Client: What surface of the flagellar protein FliS, from Bacillus sp. FJAT-27225, does this antibody Fv cover?

Target: MDIETLEELLLGNTGLLISLRMGDGVQQVKVSQIIEVIDHLSEEWAESESIPKKAANLFVDLYAAAYSTLGLYSEEEMIRIEDAVDKIMDSVRKCWSDKTV

Starting Fv: VH: QVQLVQSGAEVKKPGASVKVSCKASGYISRLDLISWVRQAPGQGLEWMGWILLYNGATSYNQKLQGRVTMTTDTSTSTAYMELRSLRSDDTAVYYCARNRLTGHISFDYWGQGTLVTVSS VL: DIVMTQSPDSLAVSLGERATINCKSSQSLYVSEKGINLLTWYQQKPGQPPKLLIYWASTRESGVPDRFSGSGSGTDFTLTISSLQAEDVAVYYCQSTRSVNLTFGQGTKLEIK

Backbone model:
Amino acid sequence: MDIETLEELLLGNTGLLISLRMGDGVQQVKVSQIIEVIDHLSEEWAESESIPKKAANLFVDLYAAAYSTLGLYSEEEMIRIEDAVDKIMDSVRKCWSDKTV
Amino acid sequence: QVQLVQSGAEVKKPGASVKVSCKASGYISRLDLISWVRQAPGQGLEWMGWILLYNGATSYNQKLQGRVTMTTDTSTSTAYMELRSLRSDDTAVYYCARNRLTGHISFDYWGQGTLVTVSS
Amino acid sequence: DIVMTQSPDSLAVSLGERATINCKSSQSLYVSEKGINLLTWYQQKPGQPPKLLIYWASTRESGVPDRFSGSGSGTDFTLTISSLQAEDVAVYYCQSTRSVNLTFGQGTKLEIK
């Protein structure tokens, strides 16, 4: 449940972004694991004014990397991928959500 | 800016192996891929595969699978391509080229090329 | 695999004149959701590695002169050099980026007439 686990889930040999680039699509188990790790990290960082640089590096390109692979897929598959990535990005946004309004 | 510098020319006999290096310098992202592309004399370009420089994840052109192995040394930002069981029709200039997991998937930086000559 | 076919195989064009190179893909490279075509053009001058010219069919890479333009959609694409310069002598390749196995056209050799 740490940043190294998140990195493996995204960029490992069976990671989300690697699988997408290989034409293997999105695996919902992988998506759920990524969301779980990000949500845990978000709670861990909740009282901090910052997040680790390694996390920022993973987050800044996550959507762009997934988006760049969409041309490999049918329109129906593109929609499923976009939906999964949008859910992941919802968890990413929690990591620096404004706690006051 | 990214710069790719490859190892020098090689002369090999049929049946031998060759290992070409490609050292990346400049700004290197964990999302950078090194692709290998070869060009036989007077011929076009053939994509051989890519390797993720960060962790060594690979994808190979199926036509070469079984004879090619790509590896990385992350401490030196160097990619390697090894081609085994060389044949005379493997004579070519071997290029490394960068593409990325993000943005356009085109090869924006290329190494200078490595001539590999396979002859008896 | 997506087969990329270029025409002509070679052409000779006078300095200052327009050069036109065509590329046809065996499958559509158009991604309707993104509104782009996954087609790339490279230039390879004698004795040099290829150089990226145009991506997404019509977007010039930084530093590429305005005389280079790309057009087309779906399966039919064109690279145009509006006013040929001496340094434009090269082989030009198109490439699909719409499949896992990246494929190149056979190349078009451009010479000065």
């Amino acid at each position: 449940m740490d940043i190294e686990t998140l990195e493996e889930l995204l960029l490992g040999n069976t990671g989300l972004l690697i699988s997408l680039r290989m034409g293997d699509g999105v695996q919902q188990v992988k998506v759920s694991q990524i969301i779980e790790v990000i949500d845990h990290l978000s709670e861990e960082w909740a009282e901090s004014e910052s997040i680790p640089k390694k996390a920022a590096n993973l987050f800044v390109d996550l959507y762009a990397a997934a988006y760049s692979t969409l041309g490999l897929y049918s329109e129906e598959e593109m929609i499923r991928i976009e939906d999964a990535v949008d859910k992941i990005m919802d968890s990413v946004r929690k990591c620096w959500s404004d706690k006051t309004v | 800016q990214v710069q790719l510098v490859q190892s020098g020319a090689e002369v090999k006999k049929p049946g031998a192996s060759v290992k070409v290096s490609c050292k990346a310098s400049g700004y290197i992202s964990r999302l950078d891929l090194i692709s290998w592309v070869r060009q036989a004399p007077g011929q076009g370009l053939e994509w051989m595969g890519w390797i993720l420089l960060y962790n060594g994840a690979t994808s190979y052109n199926q036509k070469l699978q079984g004879r090619v192995t790509m590896t990385t040394d992350t401490s030196t930002s160097t990619a390697y391509m090894e081609l085994r069981s060389l044949r005379s029709d493997d004579t070519a200039v071997y290029y490394c080229a960068r593409n990325r997991l993000t943005g356009h998937i085109s090869f924006d930086y290329w190494g200078q090329g490595t001539l590999v000559t396979v002859s008896s | 695999d997506i087969v990329m076919t270029q025409s002509p195989d070679s052409l000779a064009v006078s300095l200052g004149e327009r050069a036109t190179i065509n590329c046809k893909s065996s499958q559509s490279l158009y991604v309707s959701e993104k509104g782009i075509n996954l087609l790339t053009w490279y230039q390879q001058k004698p004795g040099q590695p290829p150089k990226l010219l145009i991506y997404w069919a019509s977007t010039r890479e930084s530093g590429v002169p305005d005389r280079f333009s790309g057009s087309g959609s779906g399966t039919d694409f064109t690279l145009t050099i509006s006013s040929l310069q001496a340094e434009d002598v090269a082989v030009y390749y198109c490439q699909s980026t719409r499949s896992v196995n990246l494929t190149f056209g056979q190349g078009t050799k451009l010479e000065i007439k």

Consultant: A mostly helical face, with Glu7, Leu11, Ile18, Arg21 and Met22 in one stretch and residues from Asp61 to Glu82 in another. All structures and binding outcomes here are computed, not measured. Binder residues carry a VH or VL label and are numbered sequentially along each chain; the others belong to FliS.

Client: VL Arg98 hydrogen-bonds to the Gly71 backbone, while VH Leu33 grazes Arg21 and VL Ser99 grazes Leu72. Does VH L33V with VL R98Q/S99R hold FliS more tightly?

Consultant: Seemingly not; its predicted grip loosens greatly. VL Gln98 loses the hydrogen bond and VH Val33 has no steady contact. Either may contribute.

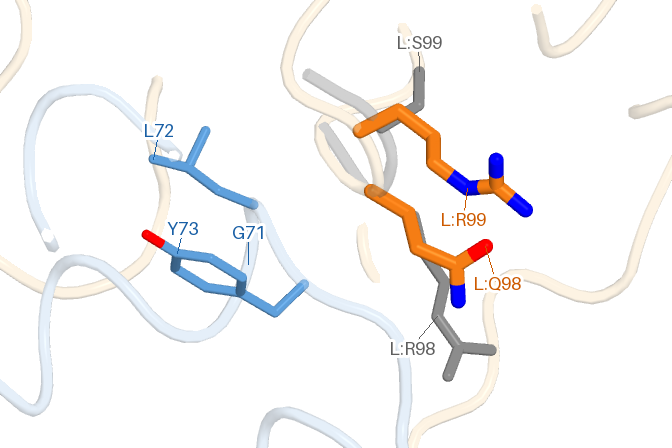
VL R98Q/S99R near target Gly71, Leu72 and Tyr73, with old side chains gray, new ones orange and target residues blue. Only one of the repeated predictions is pictured each time, with dashes for its possible hydrogen bonds; only those that persist from model to model count as bonds in the text.

Client: VH Leu101 rests on Arg21 and bonds to Ser68 through its backbone; VL Val100 meets Met22. Suppose VH L101H and VL V100N are present. Is the binder poorer?

Consultant: Yes, poorer in the prediction. Both replacements only skim FliS, and the pose shifts. These sites may prefer nonpolar side chains.

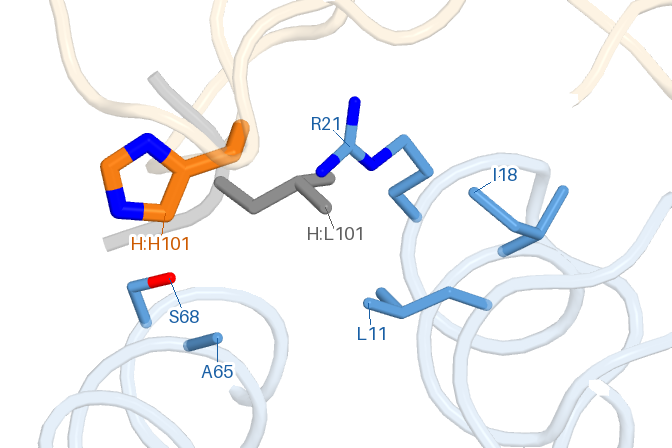
VH L101H with target Arg21, Ala65 and Ser68.

Client: VH Asn55 hydrogen-bonds to the Leu11 backbone, and the VH Arg100 backbone to Arg21. Does VH N55Q/R100H impair binding?

Consultant: No; modelled binding is left intact. VH Gln55 bonds to Glu8 and lies against Leu11 and Gly12, perhaps offsetting the lost hydrogen bonds.

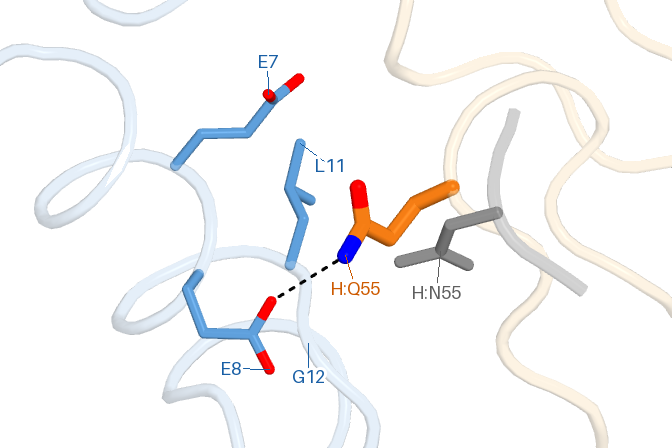
VH N55Q with target Glu8, Leu11 and Gly12.

Client: VH Thr58 brushes Met22, and VH Gly103 brushes Ser68. Does VH T58K/G103A, with VL V100L at the Met22 contact, hold more tightly?

Consultant: Seemingly not; the computed grip loosens. VL Leu100 also reaches Ile18, but the pose shifts and Leu11 contacts are lost, possibly because of added bulk.

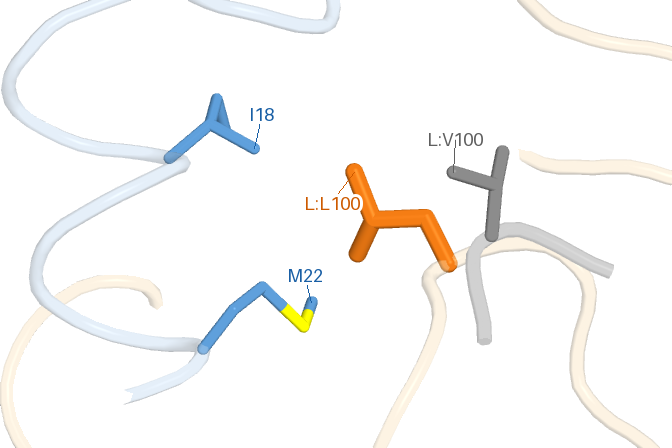
VL V100L with target Ile18 and Met22.

Client: VH Leu52 skims Leu11 and Ile18, as VH Gly103 does Ser68. Would VH L52I/G103L make a poorer binder?

Consultant: Yes, a poorer one is expected. VH Ile52 meets Leu11, and VH Leu103 meets Thr69 and Gly71, but the Fv moves. Both variants enlarging this glycine shift the pose, suggesting limited room.

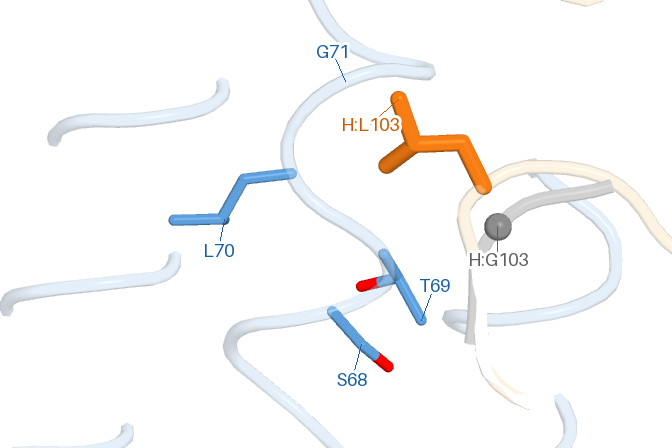
VH G103L with target Ser68, Thr69 and Gly71.

Client: VH Leu101 and VH Ile105 press on Arg21, which VH Asn99 hardly reaches. Does VH N99R/L101K/I105T impair binding?

Consultant: Yes, predicted binding is severely impaired. No reliable pose emerges, so the contacts are unknown. New positive charges near Arg21 plausibly repel it.

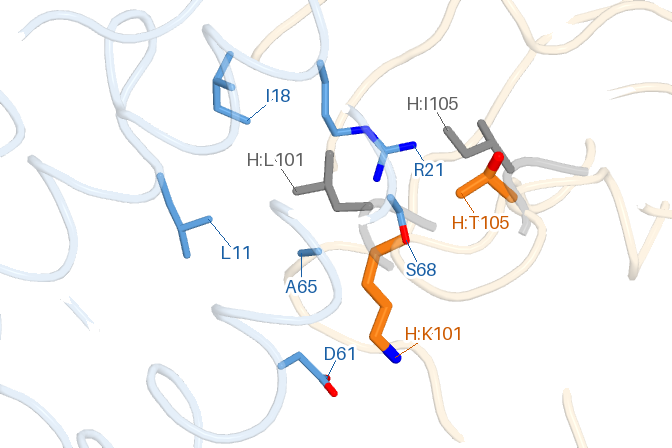
VH L101K/I105T with target Arg21, Asp61 and Ser68.

Client: VH Leu33 and VH Asn99 both graze Arg21. Does the VH L33M/N99H variant hold on more tightly?

Consultant: Seemingly not; its modelled grip stays similar. The methionine still only grazes Arg21 and the histidine finds no stable partner, so neither appears to add much.

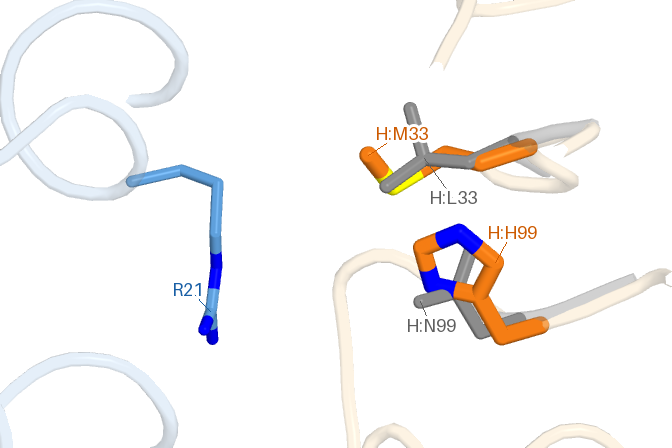
VH L33M/N99H with target Arg21.

Client: VH Arg30 salt-bridges Glu7 and touches Leu11, VH Thr58 brushes Met22, and VL Arg98 bonds to Gly71. Suppose we have VH R30Y/T58V and VL R98Y. Is the binder poorer?

Consultant: Yes, by prediction. VH Tyr30 lies against Leu11, Asn57 and Leu58, and VL Tyr98 against Gly71, but that packing may not repay the lost salt bridge and hydrogen bond.

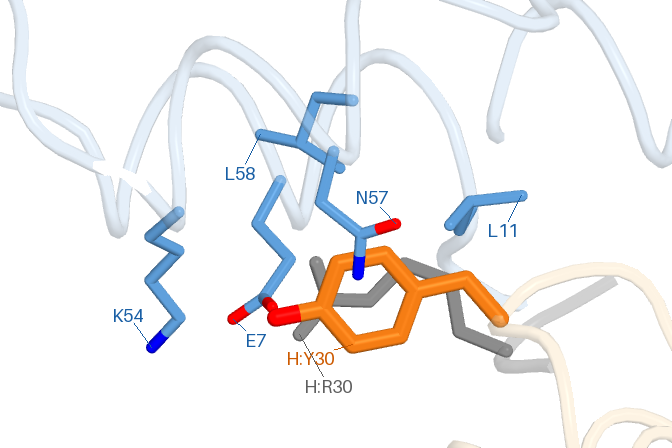
VH R30Y with target Glu7, Leu11, Asn57 and Leu58.

Client: VH Leu52 scarcely reaches Leu11 and Ile18, and VH Asn99 scarcely reaches Arg21. Does VH L52F/N99E impair binding?

Consultant: No, it improves predicted binding and replaces the starting Fv as the reference. VH Phe52 packs against Leu11 and Ile18, and VH Glu99 salt-bridges Arg21. Fuller hydrophobic contact and complementary charge may both help, though their effects cannot be separated.

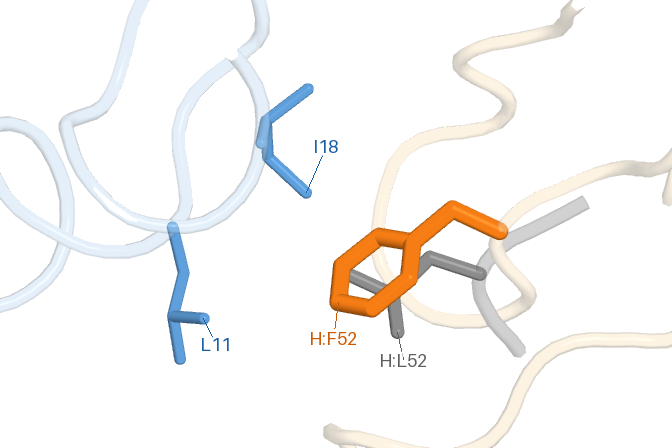
VH L52F with target Leu11 and Ile18.

Client: Now VH Asn55 bonds to Asn13 and the Leu11 and Gly12 backbones. VL Glu33 touches Met78, close to Glu82. Does VH N55S with VL E33L hold more tightly?

Consultant: Seemingly yes, in the model, and it becomes the reference. VL Leu33 covers Met78 and Ile79, while VH Ser55 makes only faint contacts. Trading charge repulsion for nonpolar packing may outweigh the lost bonds.

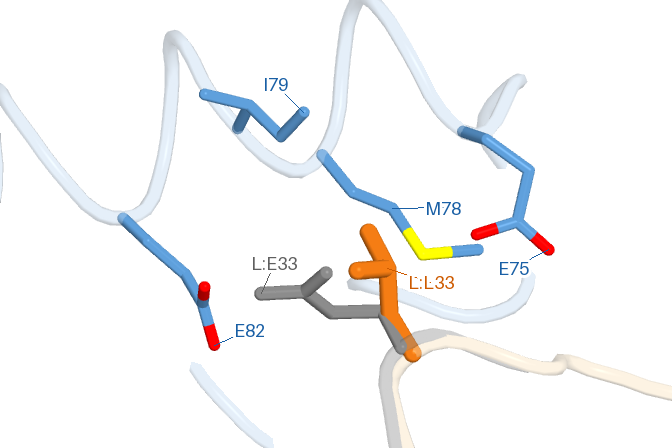
VL E33L with target Met78, Ile79 and Glu82.

Client: VL Tyr30 brushes Glu75, and VL Ser32 bonds to it through both backbone and side chain. Would VL Y30R/S32T make a poorer binder?

Consultant: No, it is predicted to be about as good, and the reference stays. VL Thr32 keeps just the backbone bond. VL Arg30 forms no salt bridge, which may be why its charge brings little.

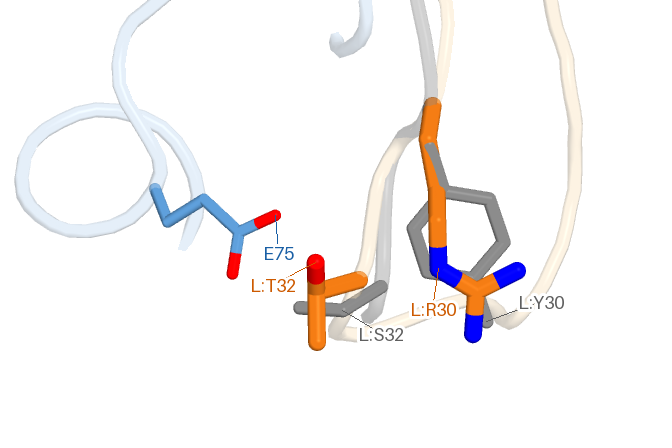
VL Y30R/S32T with target Glu75.

Client: VH Leu33 grazes Arg21, VH Tyr54 now lacks a steady contact, and VL Leu38 rests on Gly71. Does VH L33F/Y54M with VL L38A impair binding?

Consultant: No, computed binding improves, making this the reference. VH Phe33 lies against Ile18 and Arg21, and VH Met54 against Glu7 and Leu11. VL Ala38 loses contact, so the added VH packing is the likelier explanation.

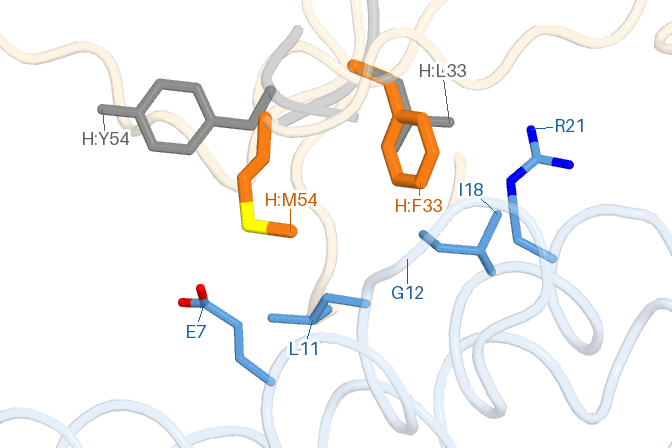
VH L33F/Y54M with target Glu7, Leu11, Ile18 and Arg21.

Client: VH Phe52 covers Leu11 and Ile18; VH Thr102 meets Asp61, Ala64 and Ala65; VL Ser99 skims Leu72. Does VH F52V/T102I with VL S99F hold more tightly?

Consultant: Seemingly not; the predicted grip is far looser, although VL Phe99 engages Gly71 and Tyr73. VH Val52 and VH Met54 both lose Leu11, and VH Ile102 loses Ala64. Uncovering Leu11 probably contributes.

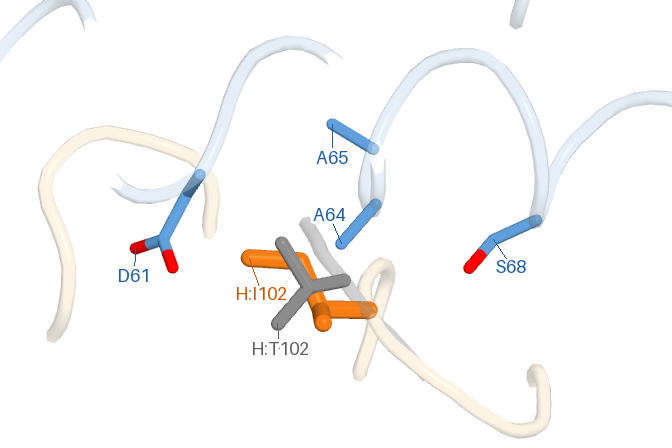
VH T102I with target Asp61, Ala64 and Ala65.

Client: VH Thr58 brushes Met22, and VL Lys34 lies along Tyr67 and Leu70. Suppose VH T58L and VL K34L are present. Is the binder poorer?

Consultant: Yes, poorer as modelled. The leucines make the same contacts, so the drop is unexplained.

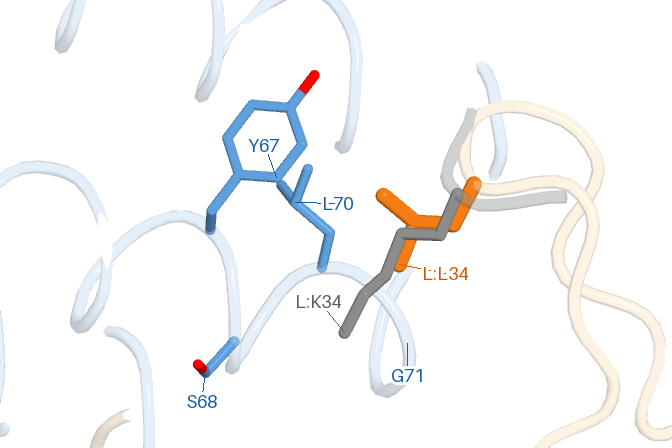
VL K34L with target Tyr67 and Leu70.

Client: VH Met54 touches Glu7 and Leu11, and VH Thr102 sits on Asp61, Ala64 and Ala65. Does VH M54R/T102I impair binding?

Consultant: Yes, predicted binding is impaired. VH Arg54 adds salt bridges to Glu7 and Glu8, and VH Ile102 keeps its neighbours, so the contacts give no clear reason. Both variants carrying VH T102I fare worse, hinting that polar threonine better suits Asp61.

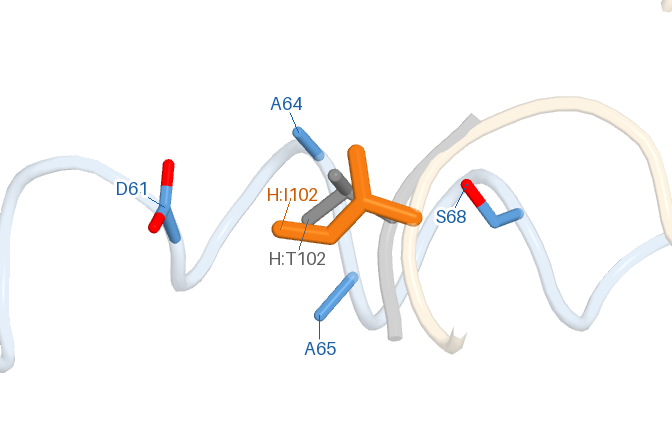
VH T102I with target Asp61, Ala64, Ala65 and Ser68.

Client: VH Leu101 meets Ala65 and bonds to Ser68. VL Thr97 skims Gly71 and Leu72, and VL Leu102 skims Arg21. Does VH L101I with VL T97R/L102G hold more tightly?

Consultant: Seemingly not; its computed grip loosens sharply. The Ser68 bond disappears, VL Gly102 loses touch, and VL Arg97 sits near Arg21, probably repelling it.

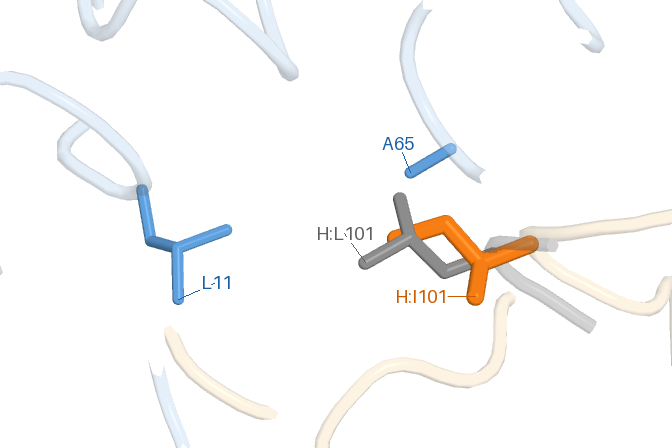
VH L101I with target Leu11 and Ala65.

Client: Which design comes out best?

Consultant: The reference carrying VH L33F/L52F/Y54M/N55S/N99E and VL E33L/L38A. It is predicted to bind far better than the start, with a confidently modelled interface.

Final Fv: VH: QVQLVQSGAEVKKPGASVKVSCKASGYISRLDFISWVRQAPGQGLEWMGWIFLMSGATSYNQKLQGRVTMTTDTSTSTAYMELRSLRSDDTAVYYCARERLTGHISFDYWGQGTLVTVSS VL: DIVMTQSPDSLAVSLGERATINCKSSQSLYVSLKGINALTWYQQKPGQPPKLLIYWASTRESGVPDRFSGSGSGTDFTLTISSLQAEDVAVYYCQSTRSVNLTFGQGTKLEIK

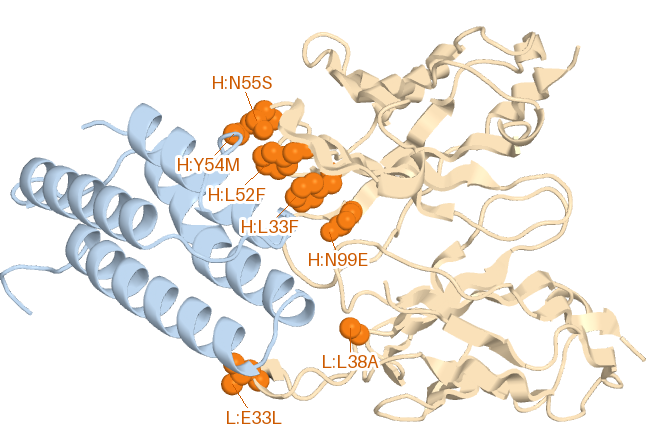
The final complex, with FliS pale blue, the Fv pale orange and side chains that differ from the start as orange spheres.

Client: What does FliS want from a binder?

Consultant: The predictions favor large nonpolar side chains at VH 33, 52 and 54 over Leu11 and Ile18, an acid at VH 99 facing Arg21, and leucine at VL 33 on Met78. They also favor keeping VH Arg30 paired with Glu7, VH Trp50 on Arg21 and Met22, VH Leu101 and VH Thr102 against Ala65, VH Ile105 and VL Val100 on Leu72, and VL Arg98 bonded to the Gly71 backbone.

They disfavor positive charge near Arg21, bulk at VH 103, a small residue at VH 52 and isoleucine at VH 102. Every variant combines mutations, so each single-position preference remains an inference.